Side-chain swaps in a minibinder against a glutaredoxin-like protein

The site on this glutaredoxin-like protein posed a problem of mixed chemistry. Aromatic and aliphatic side chains, which favor being covered, lay among charged groups and backbone amides, which need water or a polar partner. A helical binder of 77 residues had to accommodate both.

Target sequence: MVHASLILRSLRLTLFTKADCGLCVTAKEAVQNFRKSNSSARYSEVDIMGTGNEKWHDAYFGYKVFDVPVLHLEKEDSPKILKLMHRFTKEEIETKSKEL

Starting binder: SAEELRRRVDALAGHFGDLVRMYARARSRRARRRVVRLFRLMVRAINHLLRDPELTGAQRRLLLRMRREARRVIRAN

This is the structural model for those sequences.
């Protein structure tokens, strides 16, 4: 793995959540634990019930799916998006991030 | 796949528990209507999973129990 590639391709995490969601609480804890060991990773949350997030609501909690929480893992300057859904641990986030 | 189905059934059960707690806490007609709408969506998701041929007997029994309770809430409102 090229050292410069690691610097230029910093990790970005996006967690798709909603209020009143027990699974989402657990997922946030896993992400927080991952971030303790990976402080350079950028992190944001998207409330899928929020105004303007209708496509995410439809994709991840709409008719027939009920998939939140969903975690997107991305690297800068790459179109590749990896996903973890429902239940996941810090270790699974670490493993998945290495596949980017 | 059987693993994908397992994950979806487990997640749906978690969301079902969240809806039950939300219904118990609903203090207004608006809040109650919101939860009942989510129970209606839940029944559609349950019915979709019930058609999956890889469903185990235990998974089927769980889905049927959740559907029965969701329908009871819907009928009461």
């Amino acid at each position: 793995m090229v050292h410069a590639s690691l610097i230029l391709r910093s990790l970005r995490l996006t967690l798709f959540t909603k209020a009143d969601c027990g699974l989402c609480v657990t997922a946030k804890e896993a992400v927080q634990n991952f971030r303790k060991s990976n402080s350079s990773a950028r992190y944001s949350e998207v409330d899928i019930m929020g105004t303007g997030n209708e496509k995410w609501h439809d994709a991840y909690f709409g008719y027939k799916v009920f998939d939140v929480p969903v975690l997107h893992l991305e690297k800068e300057d790459s179109p590749k998006i990896l996903k973890l859904m429902h239940r996941f641990t810090k270790e699974e986030i670490e493993t998945k991030s290495k596949e980017l | 796949s059987a693993e994908e189905l397992r994950r979806r059934v487990d997640a749906l059960a978690g969301h079902f528990g969240d809806l039950v707690r939300m219904y118990a806490r609903a203090r207004s007609r608006r809040a109650r209507r919101r939860v009942v709408r989510l129970f209606r969506l839940m029944v559609r998701a349950i019915n979709h999973l019930l058609r999956d041929p890889e469903l185990t007997g235990a998974q089927r029994r769980l889905l049927l129990r959740m559907r029965r309770e969701a329908r009871r809430v819907i009928r009461a409102n």

All structures and outcomes here were computed rather than measured, so the predicted effects on binding may be mistaken.

In the starting design, the binder's Leu12, His15, Leu41, Met42 and Ala45 gathered around the target's Phe66, and His15 also hydrogen-bonded to the backbone of target Phe66 and Val68. Binder Arg8 and Arg25 formed salt bridges with target Asp67 and Asp20, respectively. Every swap below was in the binder, and each variant was compared with the baseline, the best design up to that point.

Ala11Phe ranked far worse than the starting design. Ala11, in the first helix, had rested against the target's His86, and with phenylalanine there the binder had no reliable predicted placement. A methyl group fits where two surfaces come close, and the ring probably needed more room than was available.

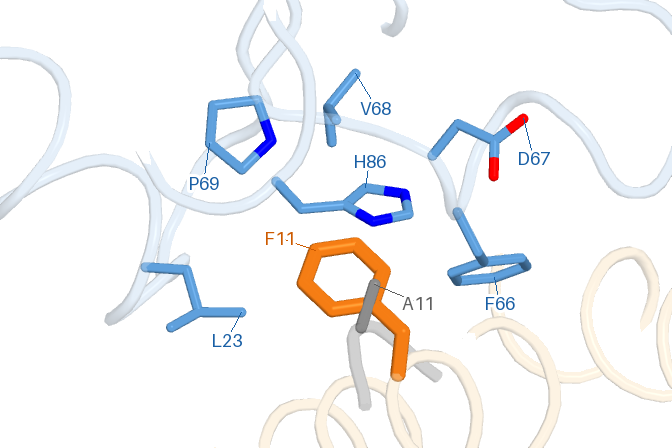
Ala11Phe, with the old side chain in gray, the new one in orange and target residues, including Phe66, Asp67 and His86, in blue. Dashes in these pictures mark polar contacts in a single prediction; some don't hold up in repeat predictions, and the text doesn't count them.

Arg7Phe/Ala11Val/Leu41Ala also ranked far worse. Arg7 had only grazed target His86, Ala11 had sat against it, and Leu41 in the second helix had covered target Phe66. No dependable complex emerged. Crowding at position 11 and lost hydrophobic cover at 41 were both plausible causes, but the swaps could not be separated.

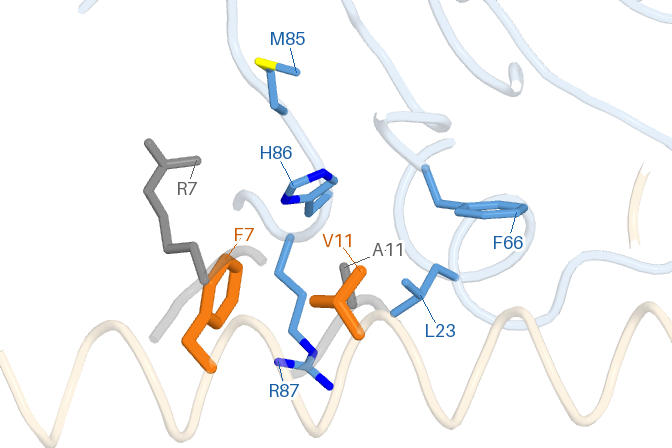
Ala11Val and Arg7Phe near target Met85, His86 and Arg87.

With Leu12Glu the design ranked far worse, and its position on the target became uncertain. Leu12 had packed from the first helix onto target Phe66. A carboxylate there would give up water without gaining a charged partner, which likely made it a poor neighbor for the ring.

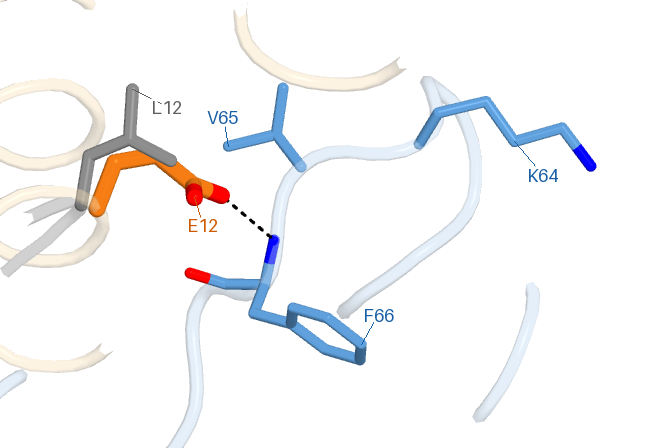
Leu12Glu beside target Lys64, Val65 and Phe66.

Met22Phe ranked better and became the baseline. Both side chains lay against target Asp20, so the visible changes were elsewhere. Binder Leu19, Leu41 and Ala45 picked up target Phe66, Gly62 and Tyr63, respectively. Ala45 left Phe66, His15 left target Phe61, and the Arg25 salt bridge disappeared. The ring may have helped by shifting how the helices sat, since it gained no new partner itself.

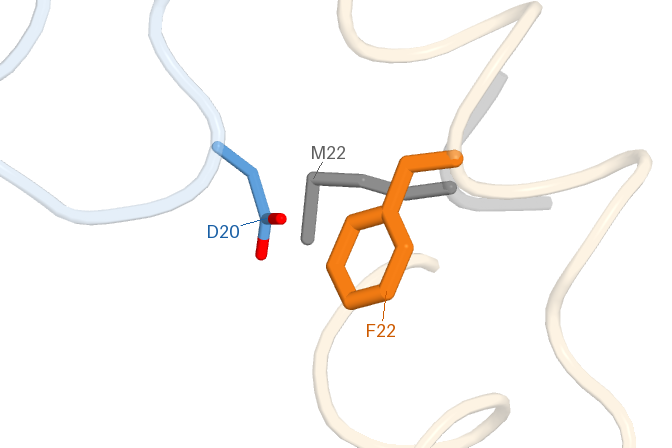
Met22Phe next to target Asp20.

Ala45Ser left the ranking about the same and was not kept. Serine preserved this second-helix position's packing on target Tyr63 and added a hydrogen bond to its backbone, while binder His15 lost touch with target Leu23. The new bond may only have repaid the cost of taking a hydroxyl out of water.

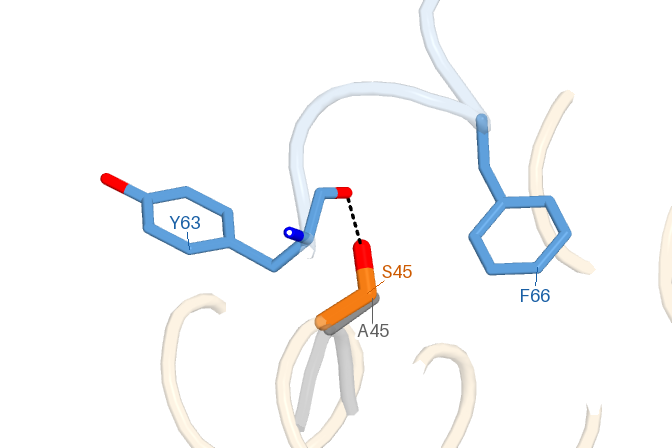
Ala45Ser with target Tyr63 and Phe66.

Ala11Phe, repeated on the baseline carrying Phe22, again ranked far worse. The alanine's contact with target His86 gave way to a complex that could not be modelled with confidence. The same result on both backgrounds strengthened the inference that space here was tight.

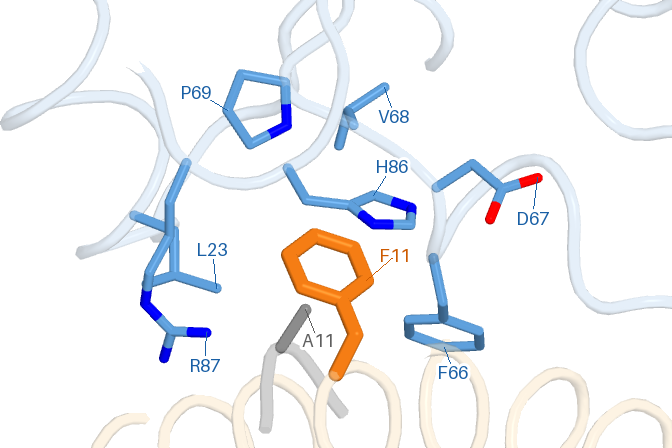
Ala11Phe among target Leu23, Phe66, His86 and Arg87.

The Ala45Pro variant ranked far worse. Proline still touched target Tyr63, but binder His48, a turn further along, no longer did. Proline lacks the amide hydrogen that a helix uses for its internal bonding, so distortion of the second helix was a likely explanation.

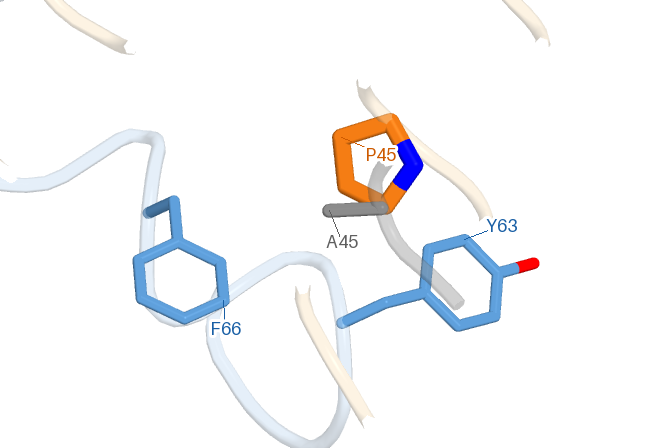
Ala45Pro facing target Tyr63 and Phe66.

Arg8Met/Leu41Val/Met42Gln ranked far worse as well, with no convincing arrangement of the two chains. Arg8 had paired with target Asp67, Leu41 had covered target Gly62 and Phe66, and Met42 had also met Phe66. The variant removed a charge pair, shortened one hydrophobic side chain and made another polar, and any of these could have mattered.

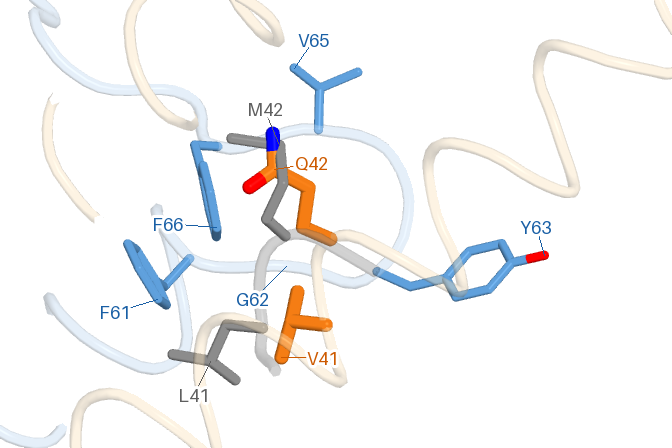
Leu41Val and Met42Gln near target Gly62, Tyr63 and Phe66.

Leu38Tyr ranked worse. Leucine, in the second helix, had just brushed target Phe66, whereas tyrosine reached target Met49, His57 and Phe61 and hydrogen-bonded to His57. Binder His15 and Ala45 regained Phe61 and Phe66, respectively. However, His15 lost its bond to the Phe66 backbone and its packing on target Val68, and binder Leu19 came off Phe66. New contacts at the edge seemed to have been bought at the expense of more valuable central ones.

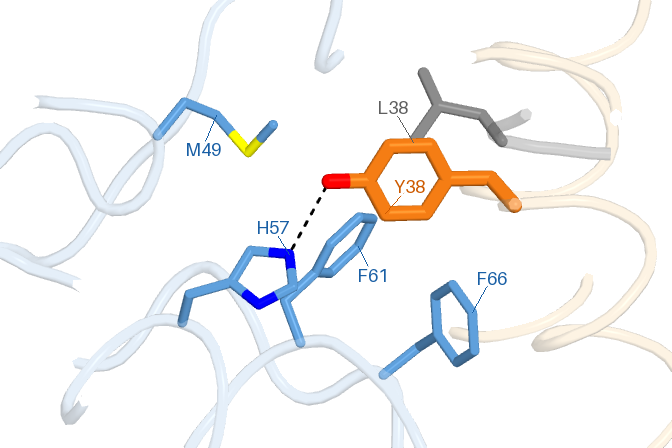
Leu38Tyr with target Met49, His57, Phe61 and Phe66.

Trimming the first helix with Leu12Ala gave a variant that ranked worse. Alanine could not reach target Phe66 and found no other lasting partner. Together with the larger drop for glutamate, this suggested that position 12 needed both length and nonpolar character.

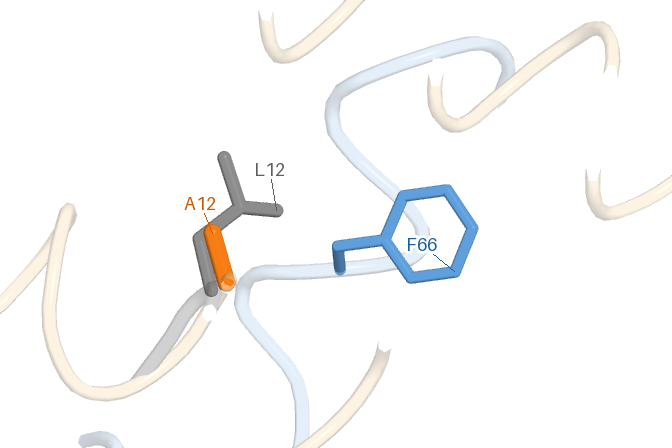
Leu12Ala opposite target Phe66.

Leu12Met/Asp18Asn/Phe22Tyr ranked far worse, although each swap was chemically modest. In the baseline, Leu12 met target Phe66, Phe22 met target Asp20, and Asp18 lay on target Cys21 while hydrogen-bonding to the backbone of Gly22. The variant had no trustworthy docked structure. Asparagine would lack aspartate's charge for attracting a backbone amide, but that swap was not tested alone.

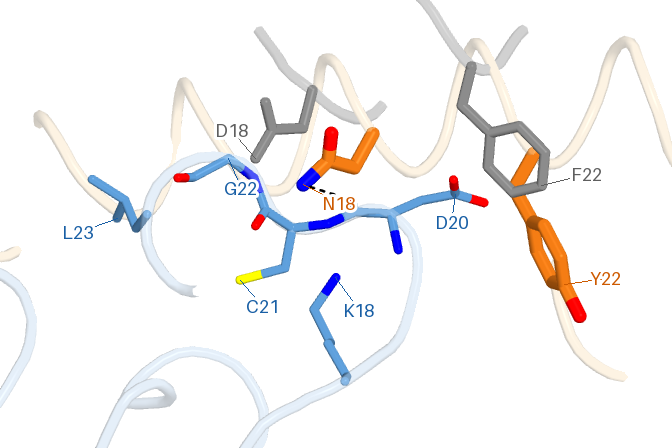
Asp18Asn and Phe22Tyr near target Asp20, Cys21 and Gly22.

Ala45Met ranked better and was carried forward alongside Phe22. Methionine kept the contact with target Tyr63, and binder Leu38 settled onto target Met49 and Phe66, though His15 lost target Leu23. A long, flexible, nonpolar side chain can spread across an aromatic ring while suiting a helix, which may explain why it did more than serine or proline.

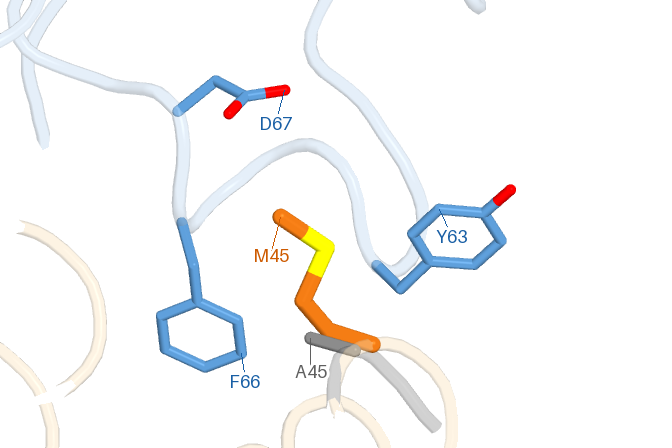
Ala45Met with target Tyr63, Phe66 and Asp67.

After Leu19Gly, the design ranked worse. Leu19 had contributed to the first helix's cover of target Phe66, and glycine made no persistent contact. Binder Leu38 also lost target Met49, and the return of the salt bridge from binder Arg25 to target Asp20 did not compensate. Both the missing packing and glycine's low helix propensity probably counted.

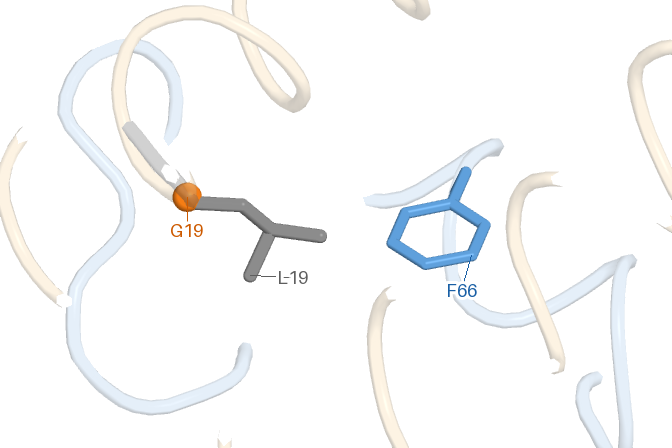
Leu19Gly across from target Phe66.

Arg7Glu/Arg37Glu/Leu38Thr ranked far worse. Position 7 remained at the fringe of target His86, while Glu37 lost arginine's faint contact with target Met49. Thr38 held on to target Phe66 but not Met49, and binder Leu19 slipped off Phe66. Thinner hydrophobic cover or the charge reversals could have been responsible.

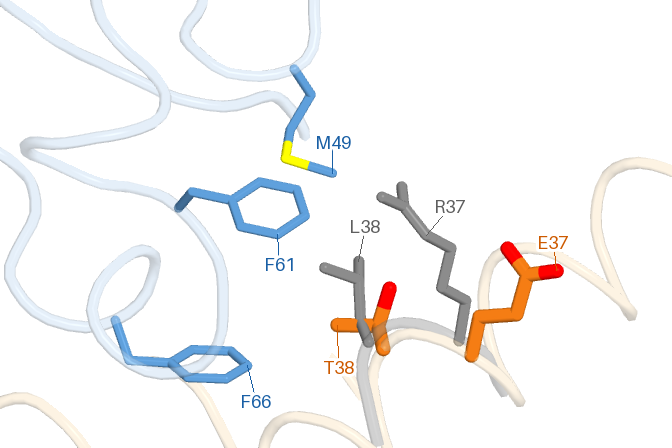
Leu38Thr and Arg37Glu near target Met49, Phe61 and Phe66.

Arg8Trp ranked about level with the baseline, which was retained. The salt bridge to target Asp67 was replaced by broad packing on target Phe66, Asp67, Met85 and His86. Binder Arg7 engaged Met85 and hydrogen-bonded to His86, and His15 recovered target Leu23. On the second helix, Leu38 lost Met49 and Phe66, and Leu41 lost Gly62. Gains on one helix apparently balanced the losses.

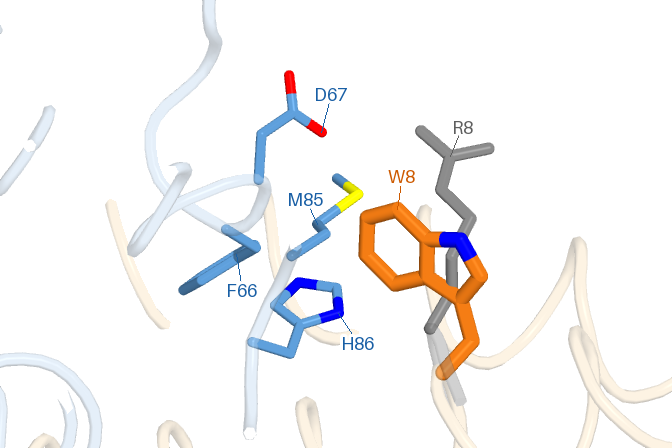
Arg8Trp against target Phe66, Asp67, Met85 and His86.

Arg37Gln made no real difference to the ranking and was set aside. The arginine's light touch on target Met49 vanished, as did binder Leu38's packing on that residue. This suggested that the Met49 edge of the site contributed little.

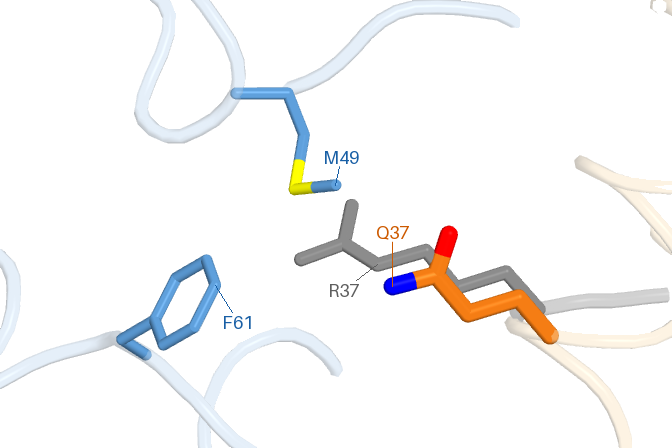
Arg37Gln near target Met49 and Phe61.

Arg7Met ranked worse. Old and new side chains alike only skimmed target His86. Binder Leu38 lost target Met49, but that had been harmless in the previous variant, so the contacts did not explain the drop.

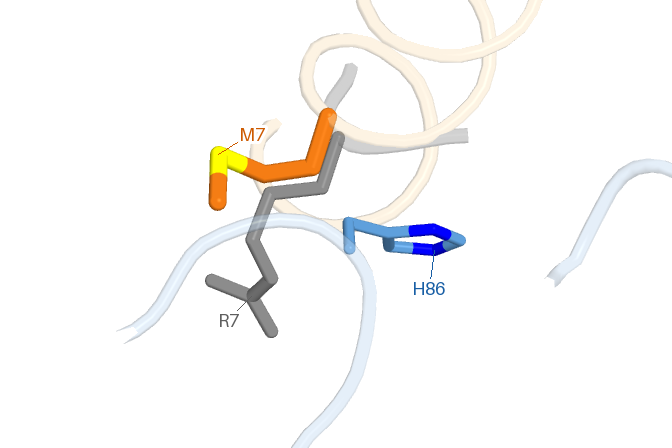
Arg7Met beside target His86.

For Arg8Asn, the ranking was far worse. Asparagine hydrogen-bonded to target His86 in place of the salt bridge to Asp67, and binder Leu38 again left target Met49. The short, neutral side chain offered neither arginine's charge nor tryptophan's broad surface, and position 8 seemed to need one or the other.

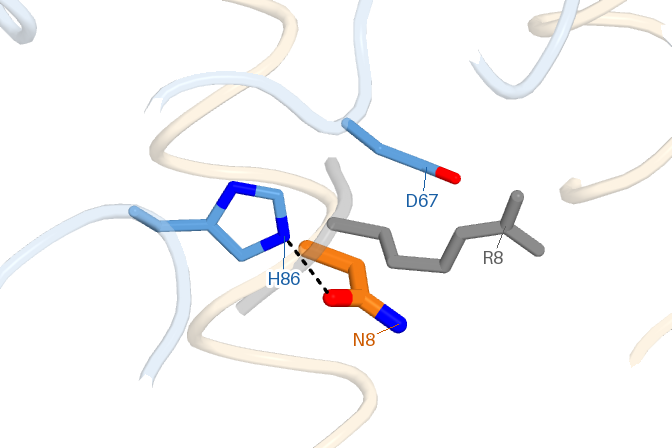
Arg8Asn with target Asp67 and His86.

Arg7Gln/Gly14Asp/Phe22Met ranked better and became the baseline. Gly14 in the first helix had had no stable partner, whereas Asp14 packed on target Leu23 and formed a salt bridge with target Arg87. Gln7 stayed marginal to target His86, the restored Met22 still lay on target Asp20, and binder Leu38 lost target Met49. The new charge pair and the removal of a glycine from a helix were attractive explanations, but no variant isolated Asp14.

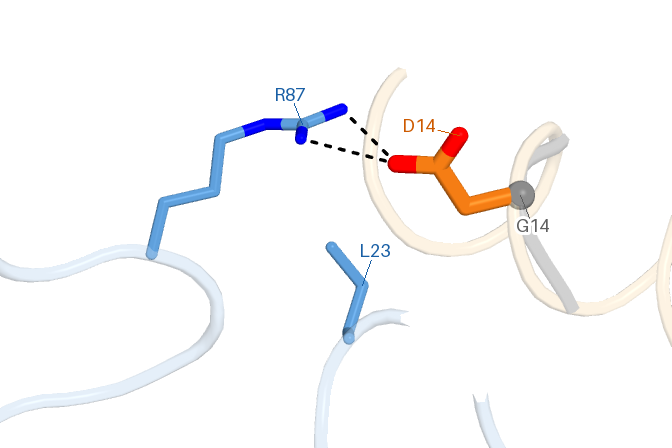
Gly14Asp with target Leu23 and Arg87.

That design was the best overall. It carried Arg7Gln/Gly14Asp/Ala45Met relative to the start, ranked far better than the starting binder, and had a confidently predicted interface.

Final binder: SAEELRQRVDALADHFGDLVRMYARARSRRARRRVVRLFRLMVRMINHLLRDPELTGAQRRLLLRMRREARRVIRAN

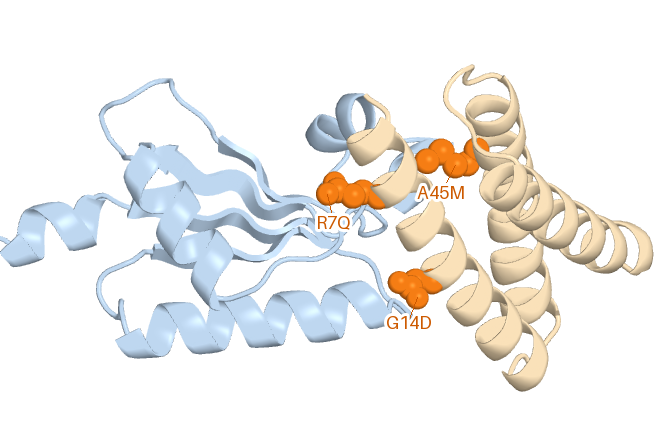
The whole final complex, with the target in pale blue, the binder in pale orange and the side chains that differ from the start as orange spheres.

The predictions favored a nonpolar enclosure for target Phe66, built from binder Leu12, Leu19, Leu38, Leu41 and Met42, with single swaps showing the value of the leucines at 12 and 19. Beside it, they favored methionine at binder position 45 against target Tyr63, and small alanine at 11 against target His86. Position 22, over target Asp20, appeared in improved designs as either phenylalanine or methionine.

Around this core, the favored design supplied matched polar partners. Binder His15 bonded to the backbone of target Phe66 and Val68, and binder Asp18 to that of target Gly22. Binder Arg8, Asp14 and Arg34 paired with target Asp67, Arg87 and Asp20, respectively. Of these binder residues, only Arg8 was swapped alone, and tryptophan served about as well.

The predictions disfavored a bulky ring at binder position 11, a negative charge or short side chain at 12, glycine at 19, proline at 45, asparagine at 8 and methionine at 7. They also disfavored tyrosine at 38, whose extra reach came with a loss of contacts around target Phe66.